The target is a bacterial CdiI immunity protein domain-containing protein: MKYQPKLSIIRSLLFTYSFENYDDVERELFITSKNINNNKELSELFDGLTKPDFISYEPARRKWYIDTLNHFLSTDEDFESVFHLFDTYFDDEIIDKRQFMHILLECLERYEAEIGEK

Our starting design is a 63-residue minibinder: SKFEELRKNRTVKQSLKVMIAIIEPIKVPVEYAMGASSDPDYDAIYHLLEILERVIKELIESL

Predicted complex (target, then binder):
């Protein structure tokens, strides 16, 4: 496979949530309005800020993100390193990082399916 | 705000780790472009990012 699974790819996808983006007040307000430990609210967050970037990528790059999540979720990976010193606008600590990643994967798979339907 | 205070209160070591956290996602689109294009500039950029990441990681370990 040309593109190997890497945890850094997940951080790349999540960088839109970093508070290093502090010059975008609307992004901060949207992110802080959601409870990221509520699966529905988390999905709404991904729909708003992850989906636009994801659907803009070429098919092989989209597959790379999905394959990476599938790979690490098939292991005992706790994803702590994805968030280590990765300063986000999430007000609450993520209680269950593996569940967070399962919701992300579910969302990306839905976006990919929607692209296939046009 | 609490986010502004968090940014202001970073130690040198934490700042270096933030730089790593930024470099890694930059490497993703460059690595993708290396696989999708024959333009040698992408390979060169990727290599420079790896050198920068290595230097920063060595600095972190020295602190």

The binder's first helix lies against target Phe19 and Tyr89. Its second helix runs past target Leu85, Phe15 and Ser12 to a patch formed by Tyr3, Glu58, Arg61 and Trp64. All structures and outcomes here are computational predictions, with no experimental measurements behind them. Each step edits the best design so far, which we call the template, and is compared with it.

We begin with Gln14Phe/Lys17Thr, in the second helix, which ranks far worse. Binder Gln14 has no lasting contact with the target, while binder Lys17 rests against target Leu85. Threonine may be too short to do the same, but the variant cannot be placed reliably, so its contacts are unknown.

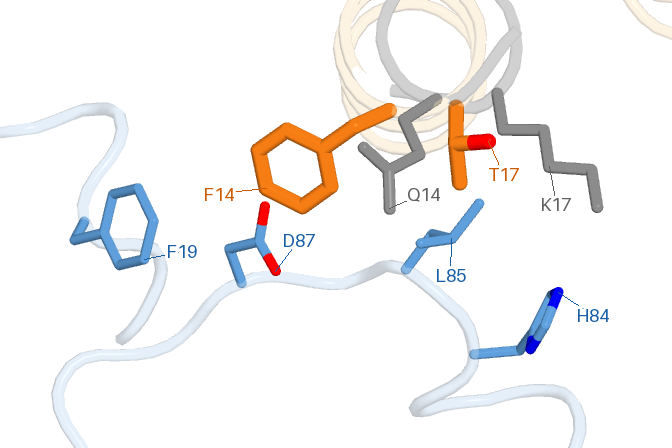
Gln14Phe/Lys17Thr is overlaid on the template's pose near target Phe19, His84, Leu85 and Asp87, with old side chains gray, new ones orange and target residues blue. Throughout, dashed lines are the polar contacts of just the one model drawn; only those that persist from model to model count as bonds in the text.

Next, Arg7Ile/Glu31Val ranks far worse. In the template, Arg7 of the first helix hydrogen bonds to the backbone of target Phe19, and Glu31 of the second forms a salt bridge with target Lys6. Hydrocarbon side chains can do neither, and no dependable pose emerges.

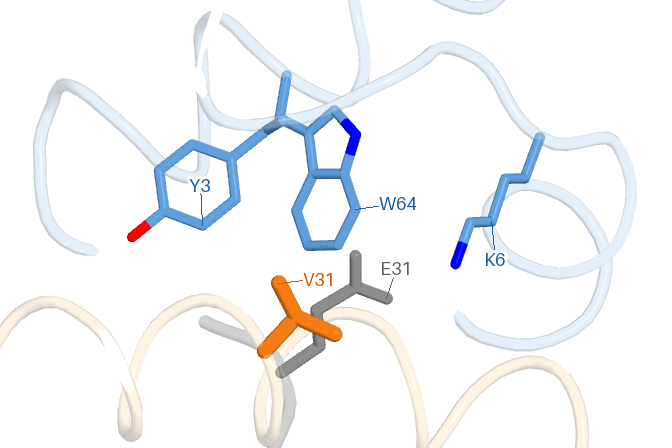
Glu31Val is overlaid on the template's pose beside target Tyr3, Lys6 and Trp64.

Val18Arg/Glu31Arg also ranks far worse. Binder Val18, in the second helix, touches target Glu20, which might suit an arginine, but the other edit puts a positive charge where the template faces target Lys6. Repulsion is plausible, though the variant's placement is uncertain.

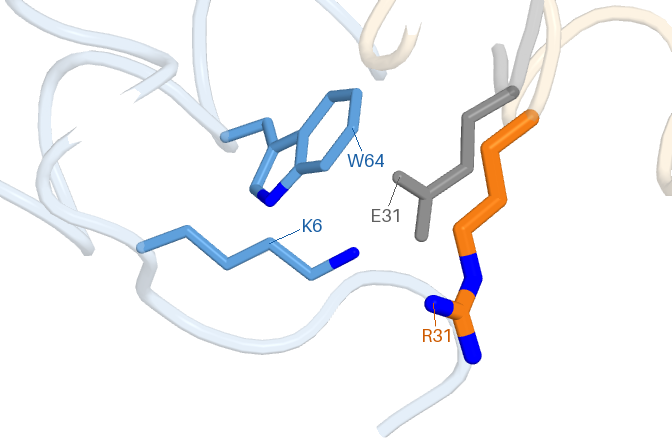
Glu31Arg is overlaid on the template's pose beside target Lys6 and Trp64.

With Gln14Met/Tyr32Phe, the design ranks worse. Binder Tyr32, late in the second helix, lies among target Tyr3, Ala60, Arg61 and Trp64 and hydrogen bonds to target Glu58. Phenylalanine lacks the hydroxyl, but with two edits and no trustworthy pose, we cannot single out that loss.

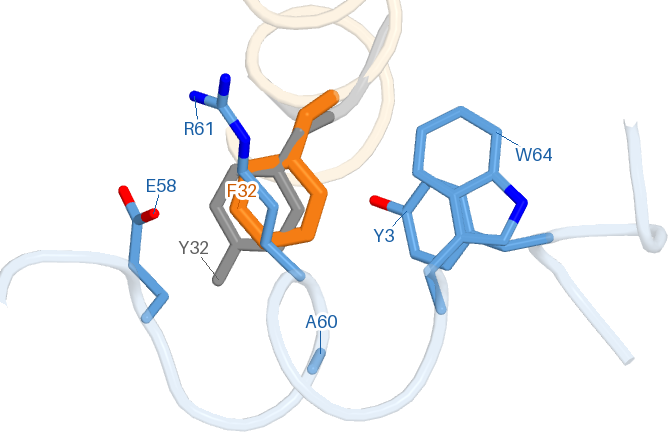
Tyr32Phe appears with target Tyr3, Glu58, Ala60, Arg61 and Trp64.

Gln14His/Glu31Leu ranks far worse, again without a settled pose. Leucine could plausibly rest on target Trp64, as binder Glu31 does, but it cannot pair with the charge of target Lys6. The starting design remains our template.

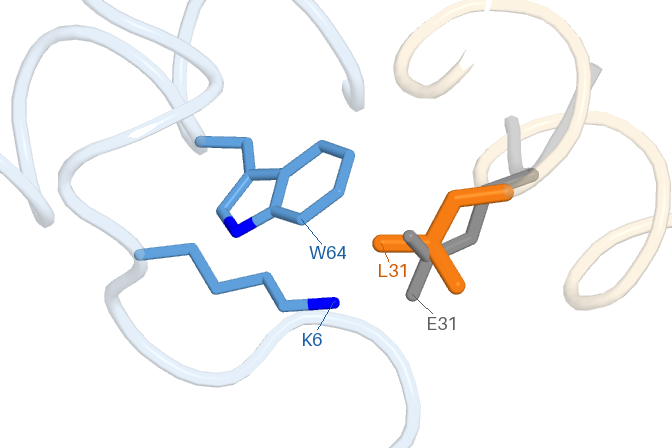
Glu31Leu is shown beside target Lys6 and Trp64.

Leu6Lys/Ala36Glu ranks better. In the first helix, binder Lys6 keeps leucine's contact with target Phe19 and adds a salt bridge to target Asp87, as its long, charge-tipped chain allows. At the end of the second helix, binder Glu36 hydrogen bonds to target Tyr3, which alanine only grazes. Although binder Arg7 loses its bond to the target backbone, both edits enter the template.

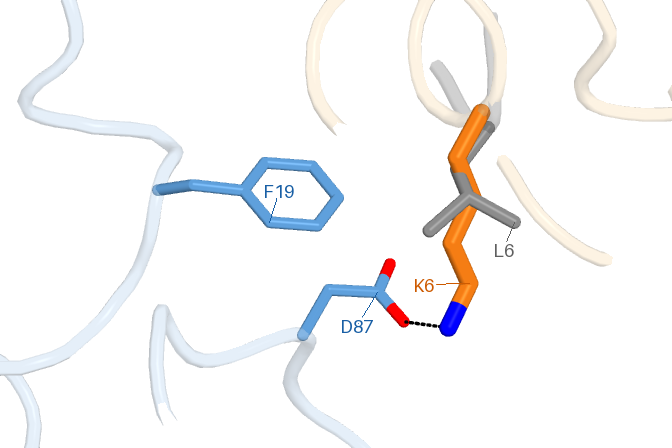
Leu6Lys is shown with target Phe19 and Asp87.

The next step, Lys2His/Tyr32Trp, ranks worse. Binder Lys2, in the first helix, forms a salt bridge with target Asp91, whereas histidine finds no regular partner. Binder Trp32 keeps most of tyrosine's contacts but loses target Ala60, so the larger ring brings no evident gain.

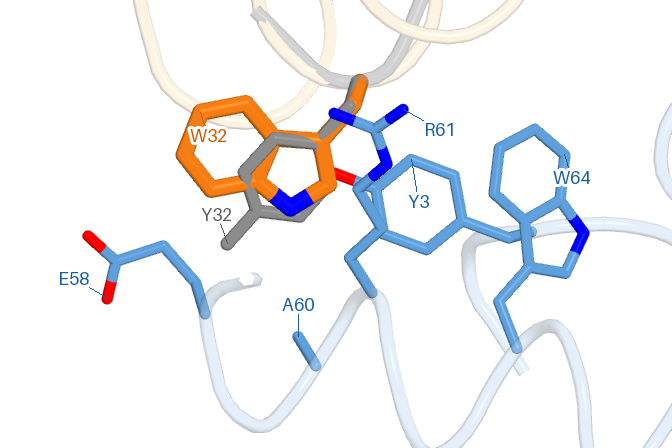
Tyr32Trp appears among target Tyr3, Glu58, Ala60, Arg61 and Trp64.

Val18Leu/Tyr32Val ranks better. Binder Leu18 still touches target Glu20 and, being longer, reaches the hydrophobic ring of target Phe15. Binder Val32 gives up packing against target Tyr3, Glu58 and Ala60, but lies against Arg61 and Trp64 and keeps the backbone hydrogen bond to Tyr3. Binder Arg7 also regains its bond to target Phe19. We carry both edits forward.

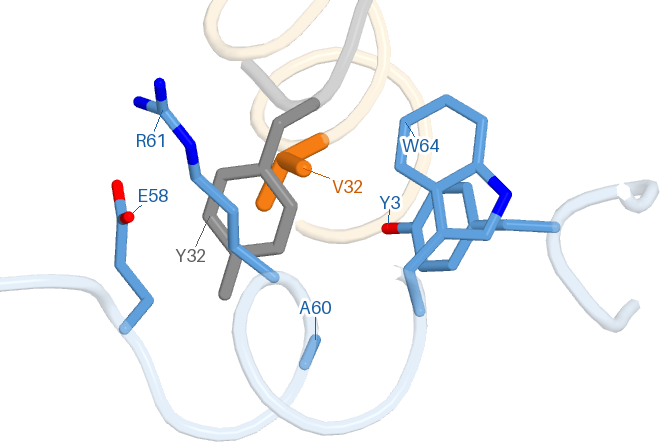
Tyr32Val appears among target Tyr3, Glu58, Ala60, Arg61 and Trp64.

Midway along the second helix, Ala21Tyr/Pro25Gln ranks far worse. Binder Ala21 sits against target Phe15, Leu85 and Phe86; tyrosine leaves Leu85 and reaches target Arg11 and Ser18. Binder Gln25 keeps proline's contact with target Ser12 and adds Phe15, yet binder Leu18 and Ile22 both lose that ring. The extra bulk may be disturbing the helix's fit.

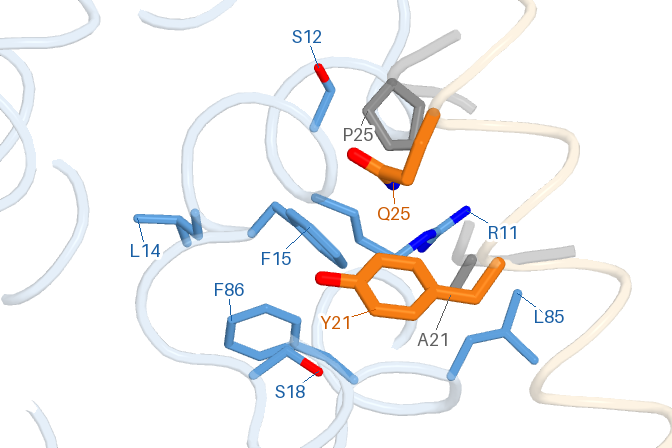
Ala21Tyr/Pro25Gln is drawn with target Arg11, Ser12, Phe15, Ser18, Leu85 and Phe86.

With Phe3Trp/Asp39Glu, the design ranks better. In the first helix, binder Trp3 keeps phenylalanine's contacts with target Phe19 and Tyr89 and trades target Thr32 for Glu28, donating a hydrogen bond that a phenyl ring cannot offer. Binder Arg7 gains a salt bridge to target Glu20. Binder loop position 39 makes no persistent contact before or after, so tryptophan seems the likelier contributor, though it is not tested alone. Both edits stay.

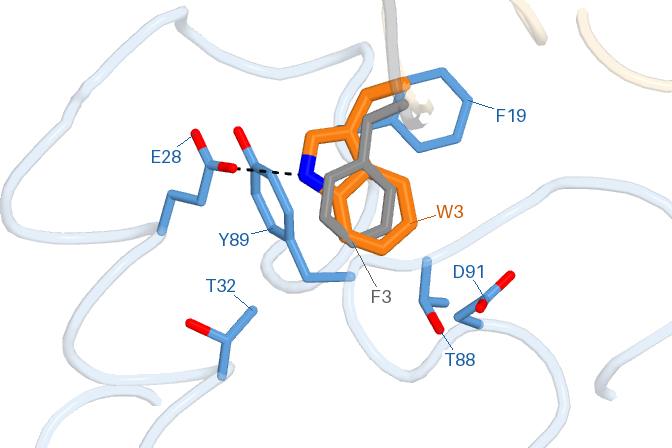
Phe3Trp is shown with target Phe19, Glu28, Thr32 and Tyr89.

Trp3Leu/Ala21Phe ranks about the same. Binder Leu3 touches target Phe19 and Asp23 but loses Glu28 and Tyr89. Binder Phe21 keeps target Phe86 and exchanges Leu85 for Arg11, Phe15 and Thr88, while some polar contacts elsewhere disappear. Gains and losses may cancel, and the template is unchanged.

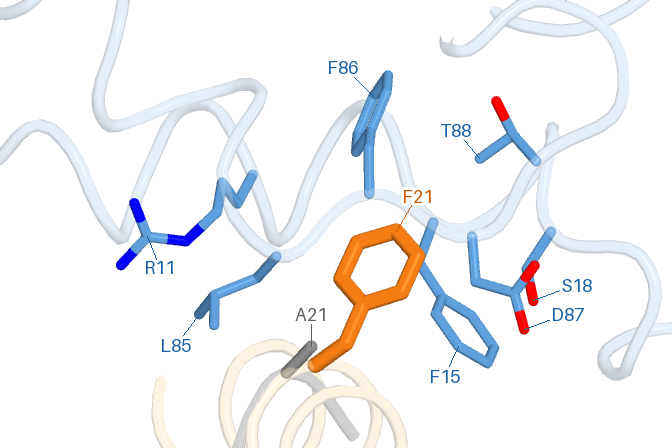
Ala21Phe is drawn with target Arg11, Phe15, Leu85, Phe86 and Thr88.

Pro25Ala/Ala44Glu ranks better. Binder Pro25 rests on target Ser12 and Phe15; alanine instead makes a backbone hydrogen bond to Ser12, and generally suits a helix better. In the third helix, binder Glu44 forms a salt bridge with target Arg61, where alanine has no stable contact. Either change could help, and both join the template.

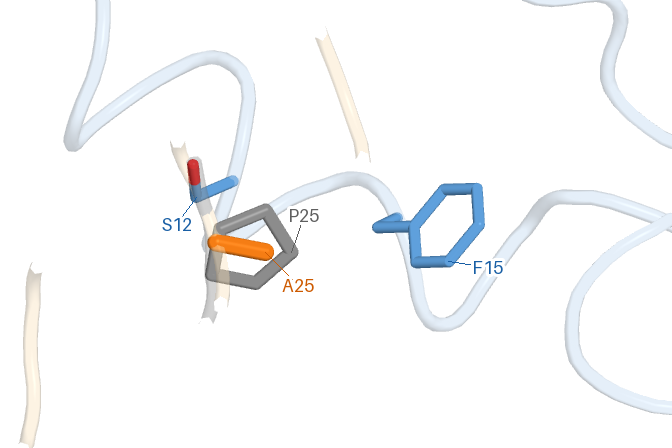
Pro25Ala is shown beside target Ser12 and Phe15.

Ala25Gln/His47Thr ranks worse. Binder Gln25 touches target Ser12 and Phe15 but lacks alanine's backbone hydrogen bond, and binder Leu18 loses Phe15, as in the earlier glutamine variant. In the third helix, binder His47 hydrogen bonds to target Asn21, which the shorter threonine apparently cannot reach.

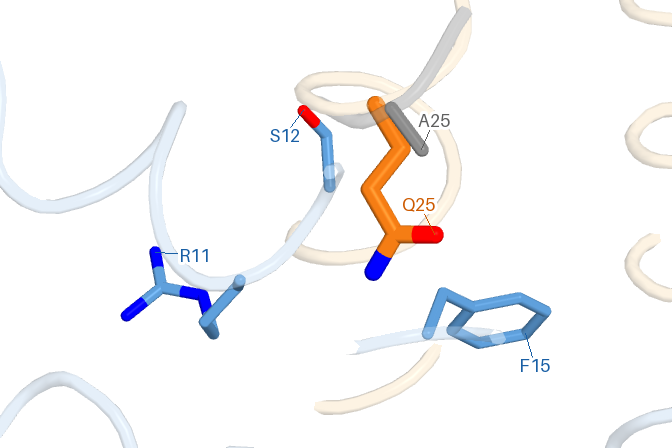
Ala25Gln is shown beside target Arg11, Ser12 and Phe15.

In the following step, Val32Met/Glu36Gly ranks worse. Binder Met32 gains target Tyr3 and Ala60 while losing Glu58. Glycine, however, gives up binder Glu36's packing against that same Tyr3 and Ala60, along with its hydrogen bond to Tyr3. Its flexibility may also loosen the end of the helix.

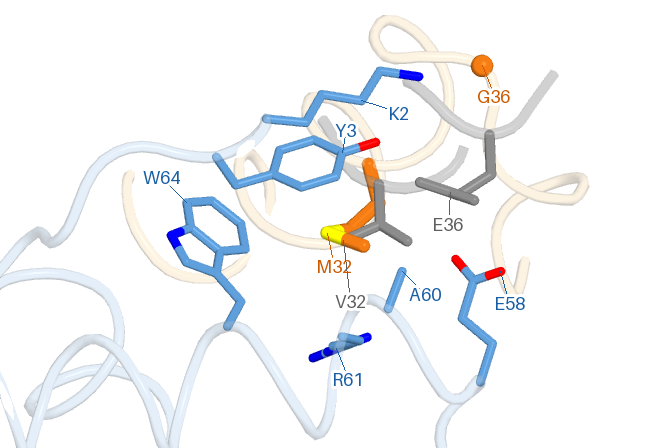
Val32Met/Glu36Gly appears with target Lys2, Tyr3, Glu58, Ala60, Arg61 and Trp64.

Leu18Val/Glu36Ser ranks far worse. Binder Val18 keeps leucine's backbone hydrogen bond with target Leu85 and touches target Phe86, but loses Phe15. Binder Ser36 only brushes target Tyr3, without glutamate's hydrogen bond, and binder Arg7 loses its salt bridge to target Glu20. Both new side chains may be too short.

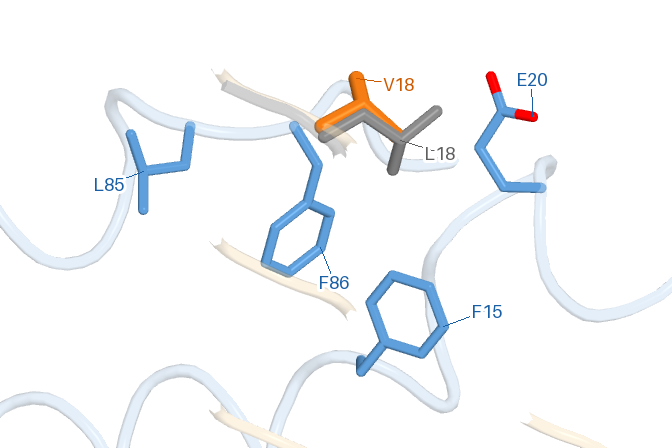
Leu18Val is drawn with target Phe15, Glu20, Leu85 and Phe86.

With Ile20Ala/Ile51Ala, the design ranks worse. Binder position 20, in the second helix, loses just a glancing contact with target Leu85. In the third helix, binder Ile51 rests against target Asn21, whereas alanine merely skims target Glu20, and binder Arg54 loses its salt bridge to that glutamate. Trimming the isoleucines may weaken support for this edge of the interface.

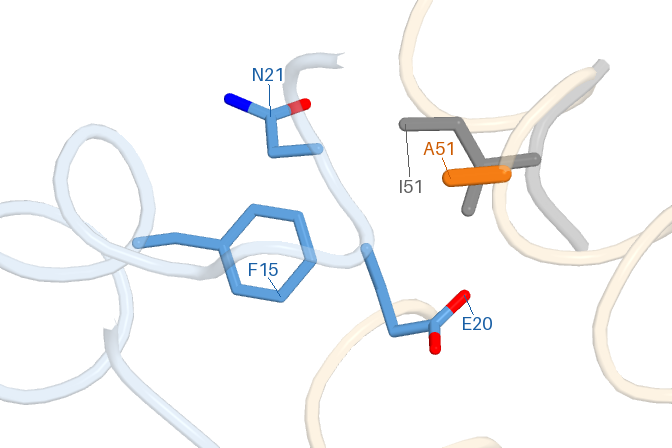
Ile51Ala is shown with target Phe15, Glu20 and Asn21.

Trp3Phe/Val32Tyr, which restores two starting residues, ranks far worse. Binder Phe3 still fits against target Phe19 and Tyr89 but cannot hydrogen bond to Glu28. Binder Tyr32 gains target Tyr3 and Ala60 while losing Trp64. Binder Arg7 and Ala25 also lose their polar links to target Glu20 and Ser12, respectively, suggesting a wider shift in fit.

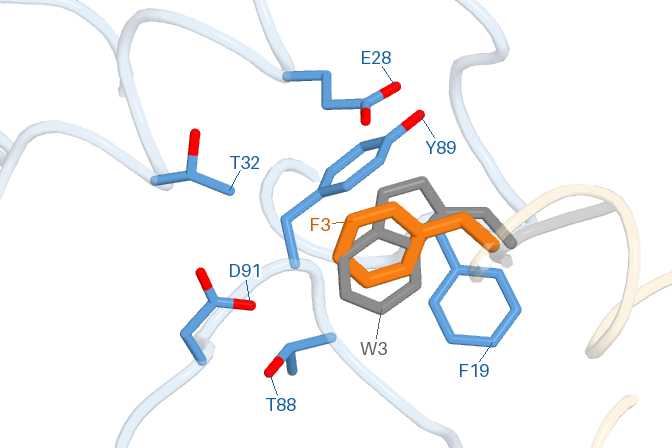
Trp3Phe is shown with target Phe19, Glu28, Thr32 and Tyr89.

The best design overall is therefore the template carrying Phe3Trp/Leu6Lys/Val18Leu/Pro25Ala/Tyr32Val/Ala36Glu/Asp39Glu/Ala44Glu. It ranks far better than the start, and its interface is predicted with confidence.

Here is its sequence: SKWEEKRKNRTVKQSLKLMIAIIEAIKVPVEVAMGESSEPDYDEIYHLLEILERVIKELIESL

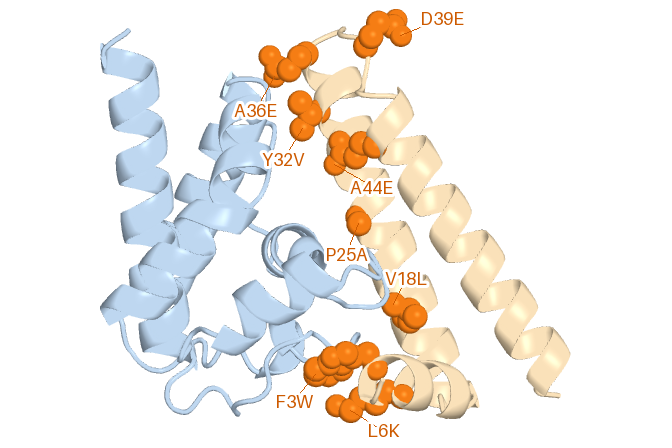
The whole final complex shows the target in pale blue and the binder in pale orange, with side chains that differ from the start as orange spheres.

So what does this target want? Edits always come in pairs here, so preferences at single positions are inferences. In the binder's first helix, the predictions favor side chains that combine packing with polar bonding: Trp3 against target Phe19, Tyr89 and Glu28, with binder Lys6 and Arg7 also at Phe19. In the second helix, they favor modest hydrophobic residues: binder Leu18 reaching target Phe15, a small Ala25 beside target Ser12, and Val32 against target Arg61 and Trp64.

Around these, the predictions favor complementary partners: binder Lys2 for target Asp91, binder Arg7 and Arg54 for target Glu20, and binder Glu31, Glu36 and Glu44 for target Lys6, Tyr3 and Arg61, respectively. Binder His47 and Ile51 cover target Asn21.

The predictions disfavor designs that replace binder Glu31, shorten Leu18, Glu36, His47 or Ile51, put glutamine at position 25, or enlarge Val32. An aromatic ring at binder position 21 reaches more of the target, yet neither design carrying one ranks better, so judge each new contact by what its neighbors give up.